Antibody side chains at a helical surface of a YdhG-like protein

The binder, an antibody Fv, covered a largely helical surface of a YdhG-like domain-containing protein from Ligilactobacillus. This surface ran from the amino terminus across neighbouring helices to a short loop bearing a proline and an aspartate, and took in part of a helix from much later in the chain. All structures and binding outcomes described here were computed predictions, not measurements.

Target sequence: MDQQVTEYIARIDDQDHQLIFHDLISWMLTEFPDLTLEYKWNQPMFTHHGTFIIGFSVATKHFTVAPEMRTFAHFLTQIEALKLKHGKKTFQIQFGKDIPYDLLREMINYTFDDKKDVTTFWDKRTIGE

Starting Fv: VH: QVQLQESGPGLVKPSETLSLTCTVSGFEVGIIALHWVRQAPGKGLEWLGVISLRGDTEYNTPFTSRLTISVDTSKNQFSLKLSSVTAADTAVYYCARFAGDDENHWGQGTLVTVSS VL: EIVLTQSPDFQSVTPKEKVTITCRASQSIIFSLHWYQQKPDQSPKLLIKHTSKLESGIPSRFSGSGSGTDFTLTINSLEAEDAATYYCQQRLDKQVTFGQGTKLEIK

Folding the sequences together gives this model.
């Protein structure tokens, strides 16, 4: 595991939150061996061959999931159906609530396919095209 | 319900290639990573490698020159090939899914004997 | 490369005793340690994932603890069916390793 991500996890004050977030990162690495774990902009993120796939950040009572706009828009109905708090392109998972692993799996697989021809770190395409 | 089933010849001659298939049912292979693990008789578990649905692999270092793991999503099948086998490659071979969020799944295992 | 060393290699125990098995990692694996049970002629069965999370359907007499490099599997009141070989497994990153195993025999 990336050393900066290990240090990020160690800085989580609540021991239960630390375990929950560690388990999430470990799950990502186990389920998606084609992803690379990186630490950028003070948060852990996963990339594939130099392209951004998904990022995570920890707050006091939740962690934030950060896809890109195209992926977020594609899954917005499912995010709302699960009653997850969200912003314009991110959503929150409360510590102690069930992690929606099926949603995360679908989002990541969608992003792999949607970005298959993208060569830049960020997706510069607009929603819809 | 996910099920994993190993298949292949039980006997392989030294210096030849060991070839196994893992068939997945109750789940599409296109949404899981699959691991291969082996166990020599009376010995412990030895991880061989993993493949993603997109064909990206990670192999245990001693096996990188002899091991090929592949996937055929149209057949819901994973394959393992181990070249240049010796008696030391005699083992029960498992395919497995190591899930953090749901049930961990293992095949029943298949014994491969390397013998003249 | 992360090496897992279990202790003891073998233990003979009587029913209802508390049993403790340890797993030591050659470098920190944080919480990325999993425990398996294997009975003769069977596939390994996951008991505990992520150090302390009990897998669904596993009896509550099994528990796990630790962090970093030192981990423990505990069976609080051993039953006859717990006679098996136990393996720890690490999945900190993409490379996976197993401990050498601990065989429990019931008298």
């Amino acid at each position: 595991m990336d050393q900066q991500v290990t240090e990020y996890i160690a800085r989580i004050d609540d021991q239960d939150h630390q375990l929950i977030f560690h388990d999430l990162i470990s799950w990502m690495l186990t389920e998606f061996p084609d992803l690379t774990l990186e630490y950028k902009w003070n948060q852990p993120m996963f990339t594939h061959h130099g392209t951004f796939i998904i990022g995570f950040s920890v707050a006091t009572k939740h962690f934030t999931v950060a896809p890109e706009m195209r992926t977020f828009a594609h899954f917005l109905t499912q995010i709302e159906a699960l009653k997850l708090k969200h912003g314009k392109k991110t959503f929150q998972i409360q510590f102690g609530k069930d992690i929606p692993y099926d949603l995360l799996r679908e989002m990541i697989n969608y992003t792999f396919d949607d970005k298959k021809d993208v060569t830049t770190f960020w997706d510069k395409r607009t929603i819809g095209e | 319900q996910v099920q994993l089933q190993e298949s292949g010849p039980g006997l392989v001659k030294p210096s030849e290639t060991l070839s196994l298939t893992c068939t997945v049912s109750g789940f599409e292979v296109g949404i899981i990573a699959l691991h291969w693990v082996r166990q020599a008789p009376g010995k412990g578990l030895e991880w061989l490698g993993v493949i993603s649905l997109r064909g990206d692999t990670e192999y245990n270092t001693p096996f990188t020159s002899r091991l090929t793991i592949s996937v055929d999503t149209s057949k819901n099948q994973f394959s393992l090939k181990l070249s240049s086998v010796t008696a030391a490659d005699t083992a029960v071979y498992y395919c497995a899914r190591f899930a953090g969020d749901d049930e961990n799944h293992w095949g029943q295992g298949t014994l491969v004997t390397v013998s003249s | 490369e992360i090496v897992l060393t279990q202790s003891p290699d073998f233990q003979s125990v009587t029913p209802k005793e508390k049993v403790t098995i340890t797993c030591r990692a050659s470098q920190s694996i944080i919480f990325s340690l999993h425990w398996y049970q294997q009975k003769p002629d069977q596939s390994p069965k996951l008991l505990i994932k992520h150090t302390s999370k009990l897998e669904s359907g596993i009896p509550s007499r099994f528990s796990g603890s630790g962090s970093g490099t030192d981990f423990t599997l505990t069976i609080n009141s051993l039953e006859a069916e717990d006679a098996a070989t136990y393996y720890c497994q690490q999945r900190l990153d993409k490379q996976v390793t197993f401990g050498q195993g601990t065989k429990l025999e019931i008298k």

Binder residues carry H: for the heavy chain or L: for the light chain, and target residues have no prefix. Numbering is sequential along each chain. At the outset, CDR-H2 lay against Pro33 and Asp34, CDR-H3 met Trp27, Glu31 and Arg105, and the light chain reached Met1, His22 and their surroundings. Each candidate was compared with the parent sequence, the best design up to that point.

(1) The swaps H:R54T and H:D101A were predicted to diminish binding greatly. In the parent sequence, H:Arg54 formed a salt bridge with Asp34, hydrogen-bonded to Asn109 and lay against Phe112, while H:Asp101 engaged Trp27 and Tyr101 and paired with Arg105. The shorter, uncharged replacements probably could not maintain these interactions. The candidate could not be placed reliably on the target, and the share of each swap remained unknown.

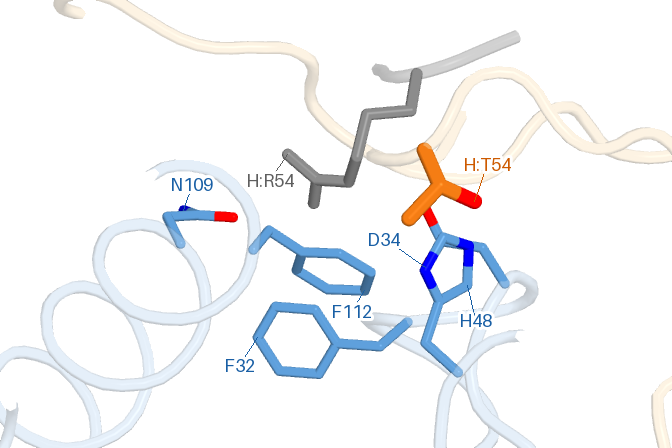
H:R54T laid onto the parent pose near Asp34, Asn109 and Phe112, with the old side chain gray, the new one orange and target residues blue. Each close-up shows one of several predicted models, with close polar atoms joined by dashes; the text goes by what most predictions agree on, which may be fewer bonds.

(2) The candidate carrying H:L53Y and H:D56S came out ahead in the prediction. H:Asp56 had held a negative charge close to that of Asp34, whereas serine kept the contact and formed a hydrogen bond to it. H:Arg54 also settled against Asp34. Neither leucine nor tyrosine at H:53 touched the target consistently, so relief of charge repulsion was the likelier explanation, although the swaps were not tested apart. Both entered the parent sequence.

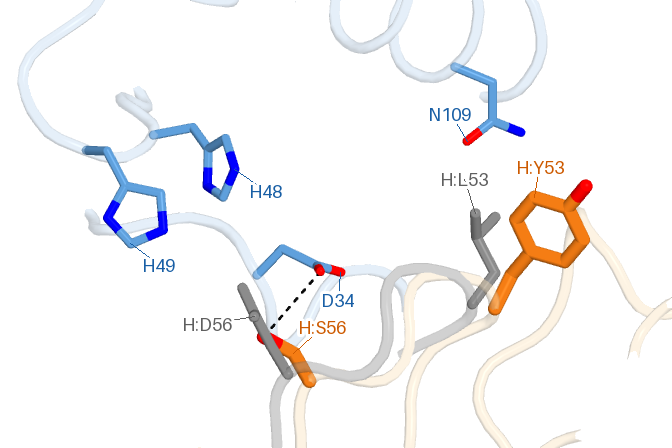
H:D56S and H:L53Y with target residues Asp34, His48, His49 and Asn109.

(3) Together, H:A33E and H:R54K were predicted to be strongly deleterious. H:Ala33, in CDR-H1, had rested against Glu31 and Pro33, where a glutamate would add bulk and a like charge. Lysine preserved the positive charge at H:54 but lacked the flat guanidinium group that can combine hydrogen bonding with packing on an aromatic ring. Either swap might explain why no dependable complex emerged.

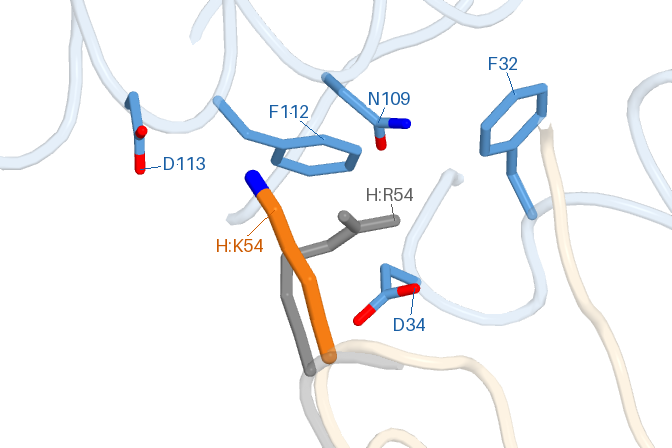
H:R54K superimposed on the parent pose, beside Asp34, Asn109, Phe112 and Asp113.

(4) With H:S52T and L:K94P, the Fv underperformed in silico. Threonine retained the serine's contact with Pro33 and its hydrogen bond to Asp34. In CDR-L3, however, L:Lys94 had hydrogen-bonded to the backbone of Pro33 and Leu35, and proline, which has no donor, only grazed Pro33. That loss was a plausible cause. The salt bridge from H:Asp102 to Arg105, the hydrogen bond from L:Ser32 to His22 and the packing of H:Arg54 against Asp34 also disappeared.

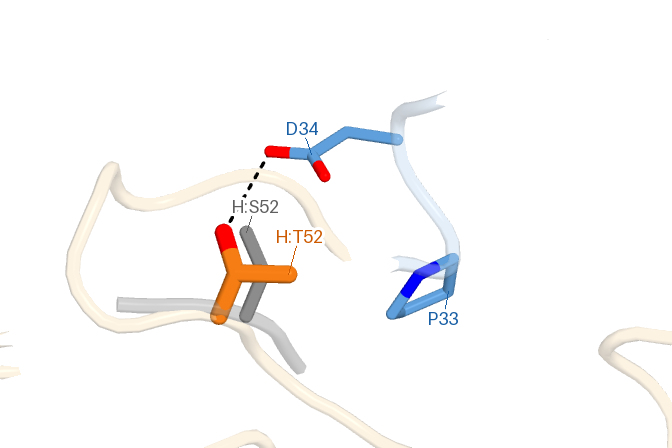
H:S52T beside target residues Pro33 and Asp34.

(5) For H:G30V with H:R54Q, the predicted effect was strongly negative. H:Gly30 in CDR-H1 had only brushed Asn109, but a branched valine could have crowded the site or strained the loop. Glutamine offered neither the charge nor the reach with which H:Arg54 had spanned Asp34, Asn109 and Phe112. The modelled placement was too uncertain to decide between these explanations.

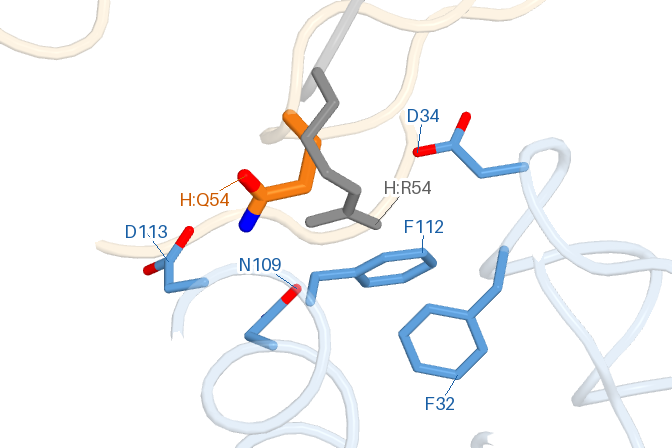
H:R54Q with target residues Phe32, Asp34, Asn109 and Phe112.

(6) The pairing of H:R54M and L:F31L came out far behind in the prediction, without a trustworthy bound arrangement. Methionine could in principle lie against Phe112, but could not donate arginine's hydrogen bond to Asn109. In CDR-L1, the ring of L:Phe31 had covered Gln18, Leu19 and His22, a stretch of helix that the smaller leucine may have fitted less well.

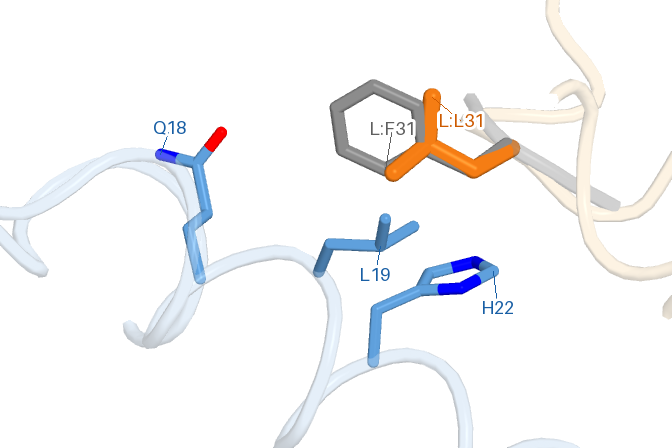
L:F31L overlaid on the parent pose, next to Gln18, Leu19 and His22.

(7) Combining H:R54M with L:H50R was predicted to diminish binding sharply. L:His50 in CDR-L2 had touched Asp23 and hydrogen-bonded to it. Arginine would complement that acid in charge, but its length might not have fitted, and no credible complex was available to inspect. The recurrence of H:R54M cast suspicion on that swap without clearing either of its partners.

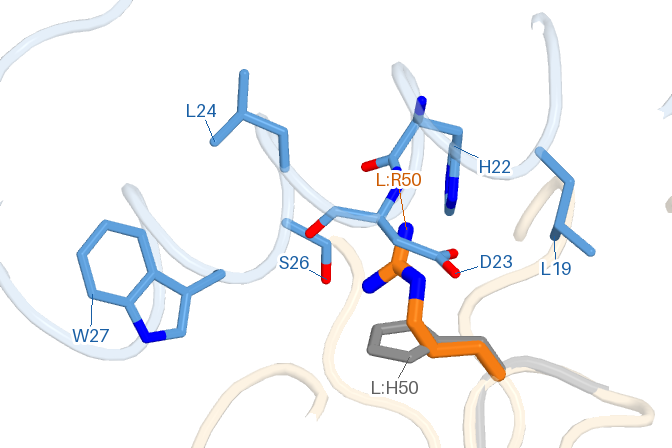
L:H50R placed on the parent pose, near His22, Asp23, Ser26 and Trp27.

(8) The CDR-H3 swaps H:R97S and H:D102F were predicted to be deleterious. H:Arg97 had formed a salt bridge with Glu31, though it also lay near the like charge of Arg105, and serine made no lasting contact. H:Phe102 leaned on Arg105 where aspartate had paired with its charge. Packing against Pro33, Asp34 and Thr6 also thinned elsewhere. The new aromatic contact apparently did not make up for these losses.

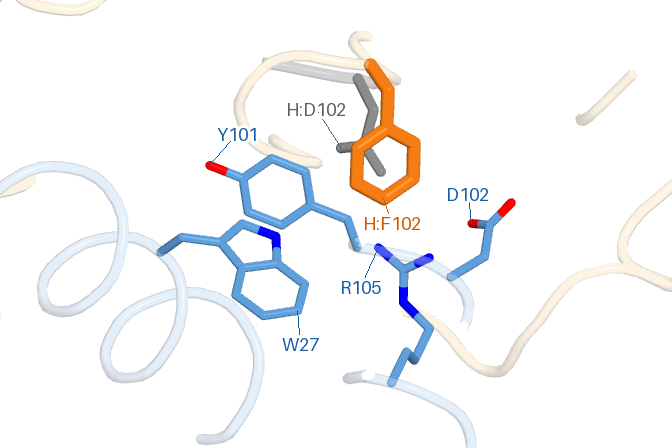
H:D102F with target residues Trp27, Tyr101, Asp102 and Arg105.

(9) The candidate with H:S52F and L:F31Y underperformed by a wide margin in silico, and its position on the target was unresolved. H:Ser52 had fitted against Pro33 and hydrogen-bonded to Asp34, so phenylalanine removed a donor and probably overfilled the space. Tyrosine kept the ring at L:31, although its added hydroxyl near Gln18, Leu19 and His22 may have carried a cost of its own.

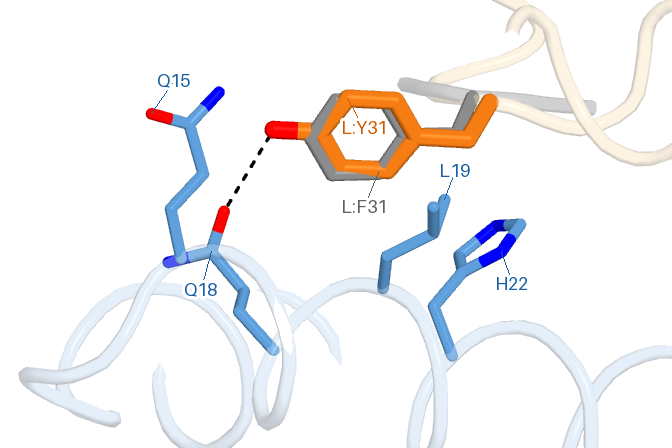
L:F31Y beside target residues Gln15, Gln18, Leu19 and His22.

(10) The light-chain swaps L:S32K and L:K94H had a large negative predicted effect. A long, charged lysine replaced the small CDR-L1 serine that had hydrogen-bonded to His22, and histidine may have been too short to reach the backbone of Pro33 and Leu35 as L:Lys94 had. With no convincing model of the complex, both explanations rested on the old contacts alone.

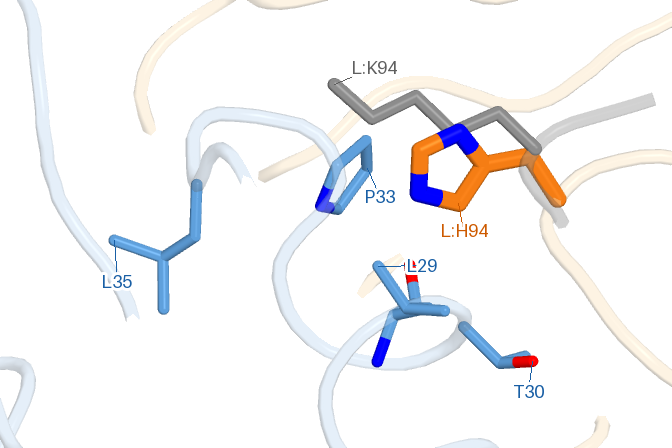
L:K94H with target residues Leu29, Thr30, Pro33 and Leu35.

(11) Introducing H:G100F and L:L92W was predicted to boost binding greatly. H:Gly100 in CDR-H3 had scarcely reached Trp27, whereas phenylalanine lay across Asp23, Ser26, Trp27 and Thr30. In CDR-L3, leucine had contacted only Met1, while tryptophan added Ile9, His22, Ile25, Ser26 and Leu29 and hydrogen-bonded to Thr6. The Fv shifted, bringing L:Ile30 against Ile9, drawing H:Arg97 away from Glu31 and Arg105, and parting H:Asp101 from Tyr101. Burial of helical surface under the rings probably outweighed the lost contacts, though neither swap could be credited alone. Both were carried forward.

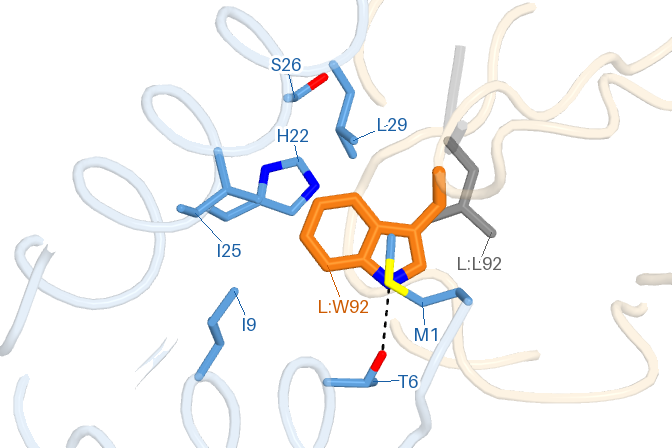
L:L92W among target residues Met1, Thr6, Ile9, His22, Ile25 and Leu29.

(12) The candidate bearing H:R54K and L:I30V came out behind the new parent sequence in the prediction. Lysine still touched Phe112 but made neither the salt bridge to Asp34 nor the hydrogen bond to Asn109, suggesting that positive charge alone could not replace arginine. In CDR-L1, valine kept Thr6 and His22 but, one carbon smaller, no longer reached Ile9. Both losses may have contributed.

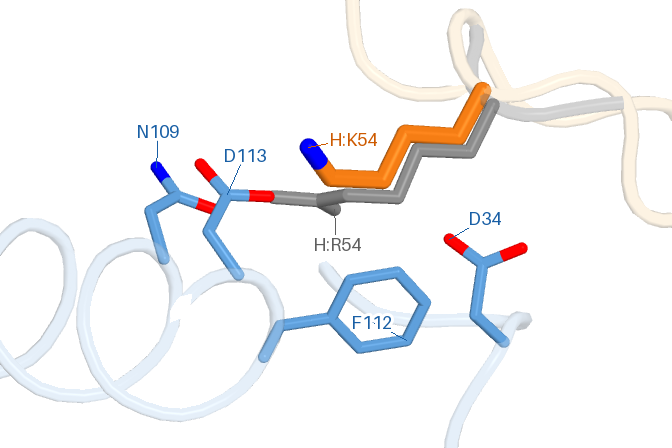
H:R54K with target residues Asp34, Asn109, Phe112 and Asp113.

(13) The swaps H:D101L and L:I30L were predicted to be beneficial. H:Asp101 no longer had a persistent partner in the parent sequence, and leucine in its place nestled against Trp27 and Tyr101, aromatic residues suited to a nonpolar neighbour. L:Leu30 met Thr6, Ile9 and His22 just as isoleucine had. The contacts therefore pointed to H:Leu101, without excluding a subtler gain at L:30. Both swaps joined the parent sequence.

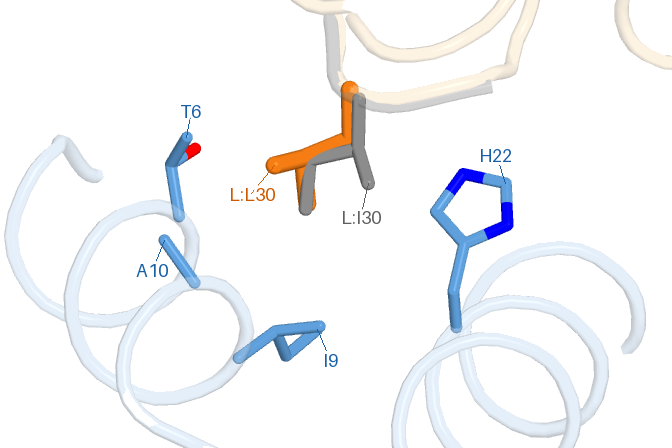
L:I30L beside target residues Thr6, Ile9, Ala10 and His22.

(14) With L:S32Y and L:W92K, the Fv underperformed severely in silico and had no well-defined placement. Lysine removed the indole that had bridged Met1, Thr6, Ile9, His22, Ile25 and Leu29, and would have brought a charge into a largely nonpolar patch. L:Ser32 had only skimmed His22 and Ser26, but there may have been too little room there for tyrosine.

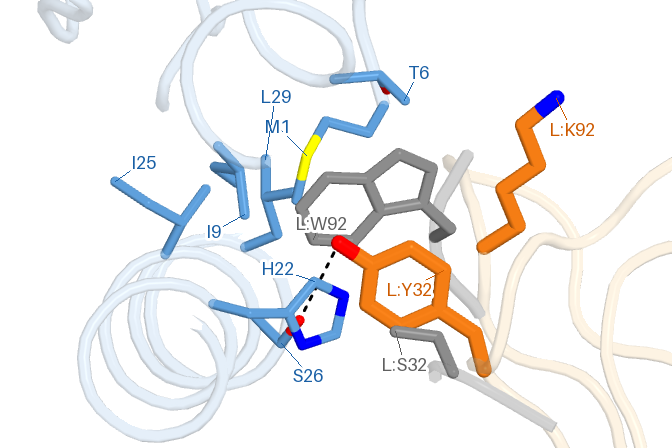
L:W92K and L:S32Y with target residues Ile9, His22, Ile25, Ser26 and Leu29.

The best design overall was candidate 13, which carried H:L53Y, H:D56S, H:G100F, H:D101L, L:I30L and L:L92W. It came out far ahead of the starting Fv in the prediction, and its interface was modelled with confidence. In that model, L:Lys53 also formed a salt bridge with Asp23.

Final Fv: VH: QVQLQESGPGLVKPSETLSLTCTVSGFEVGIIALHWVRQAPGKGLEWLGVISYRGSTEYNTPFTSRLTISVDTSKNQFSLKLSSVTAADTAVYYCARFAFLDENHWGQGTLVTVSS VL: EIVLTQSPDFQSVTPKEKVTITCRASQSILFSLHWYQQKPDQSPKLLIKHTSKLESGIPSRFSGSGSGTDFTLTINSLEAEDAATYYCQQRWDKQVTFGQGTKLEIK

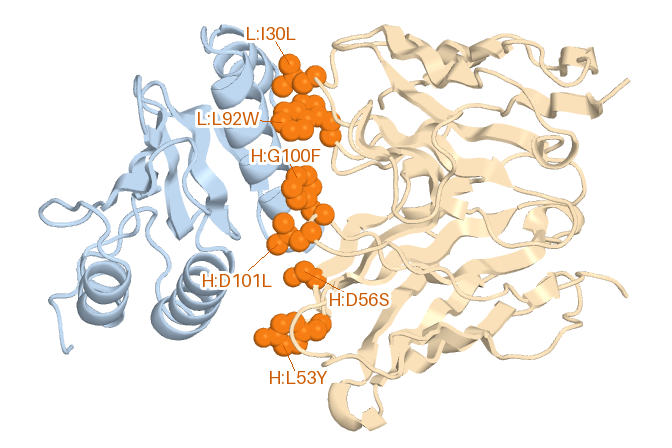
The whole final complex, with the target pale blue, the binder pale orange and side chains that differ from the start as orange spheres.

Over the target's helices, the predictions favoured large nonpolar side chains: tryptophan at L:92 against Ile9, Ile25 and Leu29, phenylalanine at H:100 and leucine at H:101 around Trp27, and leucine at L:30 with phenylalanine at L:31 beside His22. Around the Pro33 to Leu35 loop, they favoured well-placed hydrogen-bond donors: small serines at H:52 and H:56 for Asp34, lysine at L:94 for the backbone, and arginine at H:54 reaching Asn109 and Phe112. Every candidate lacking that arginine fell behind, although swaps always came in pairs, so each positional preference remained an inference. The predictions argued against placing an acid beside Asp34 or Glu31, a charge at L:92, bulky residues at H:52 or L:32, and proline or histidine at L:94.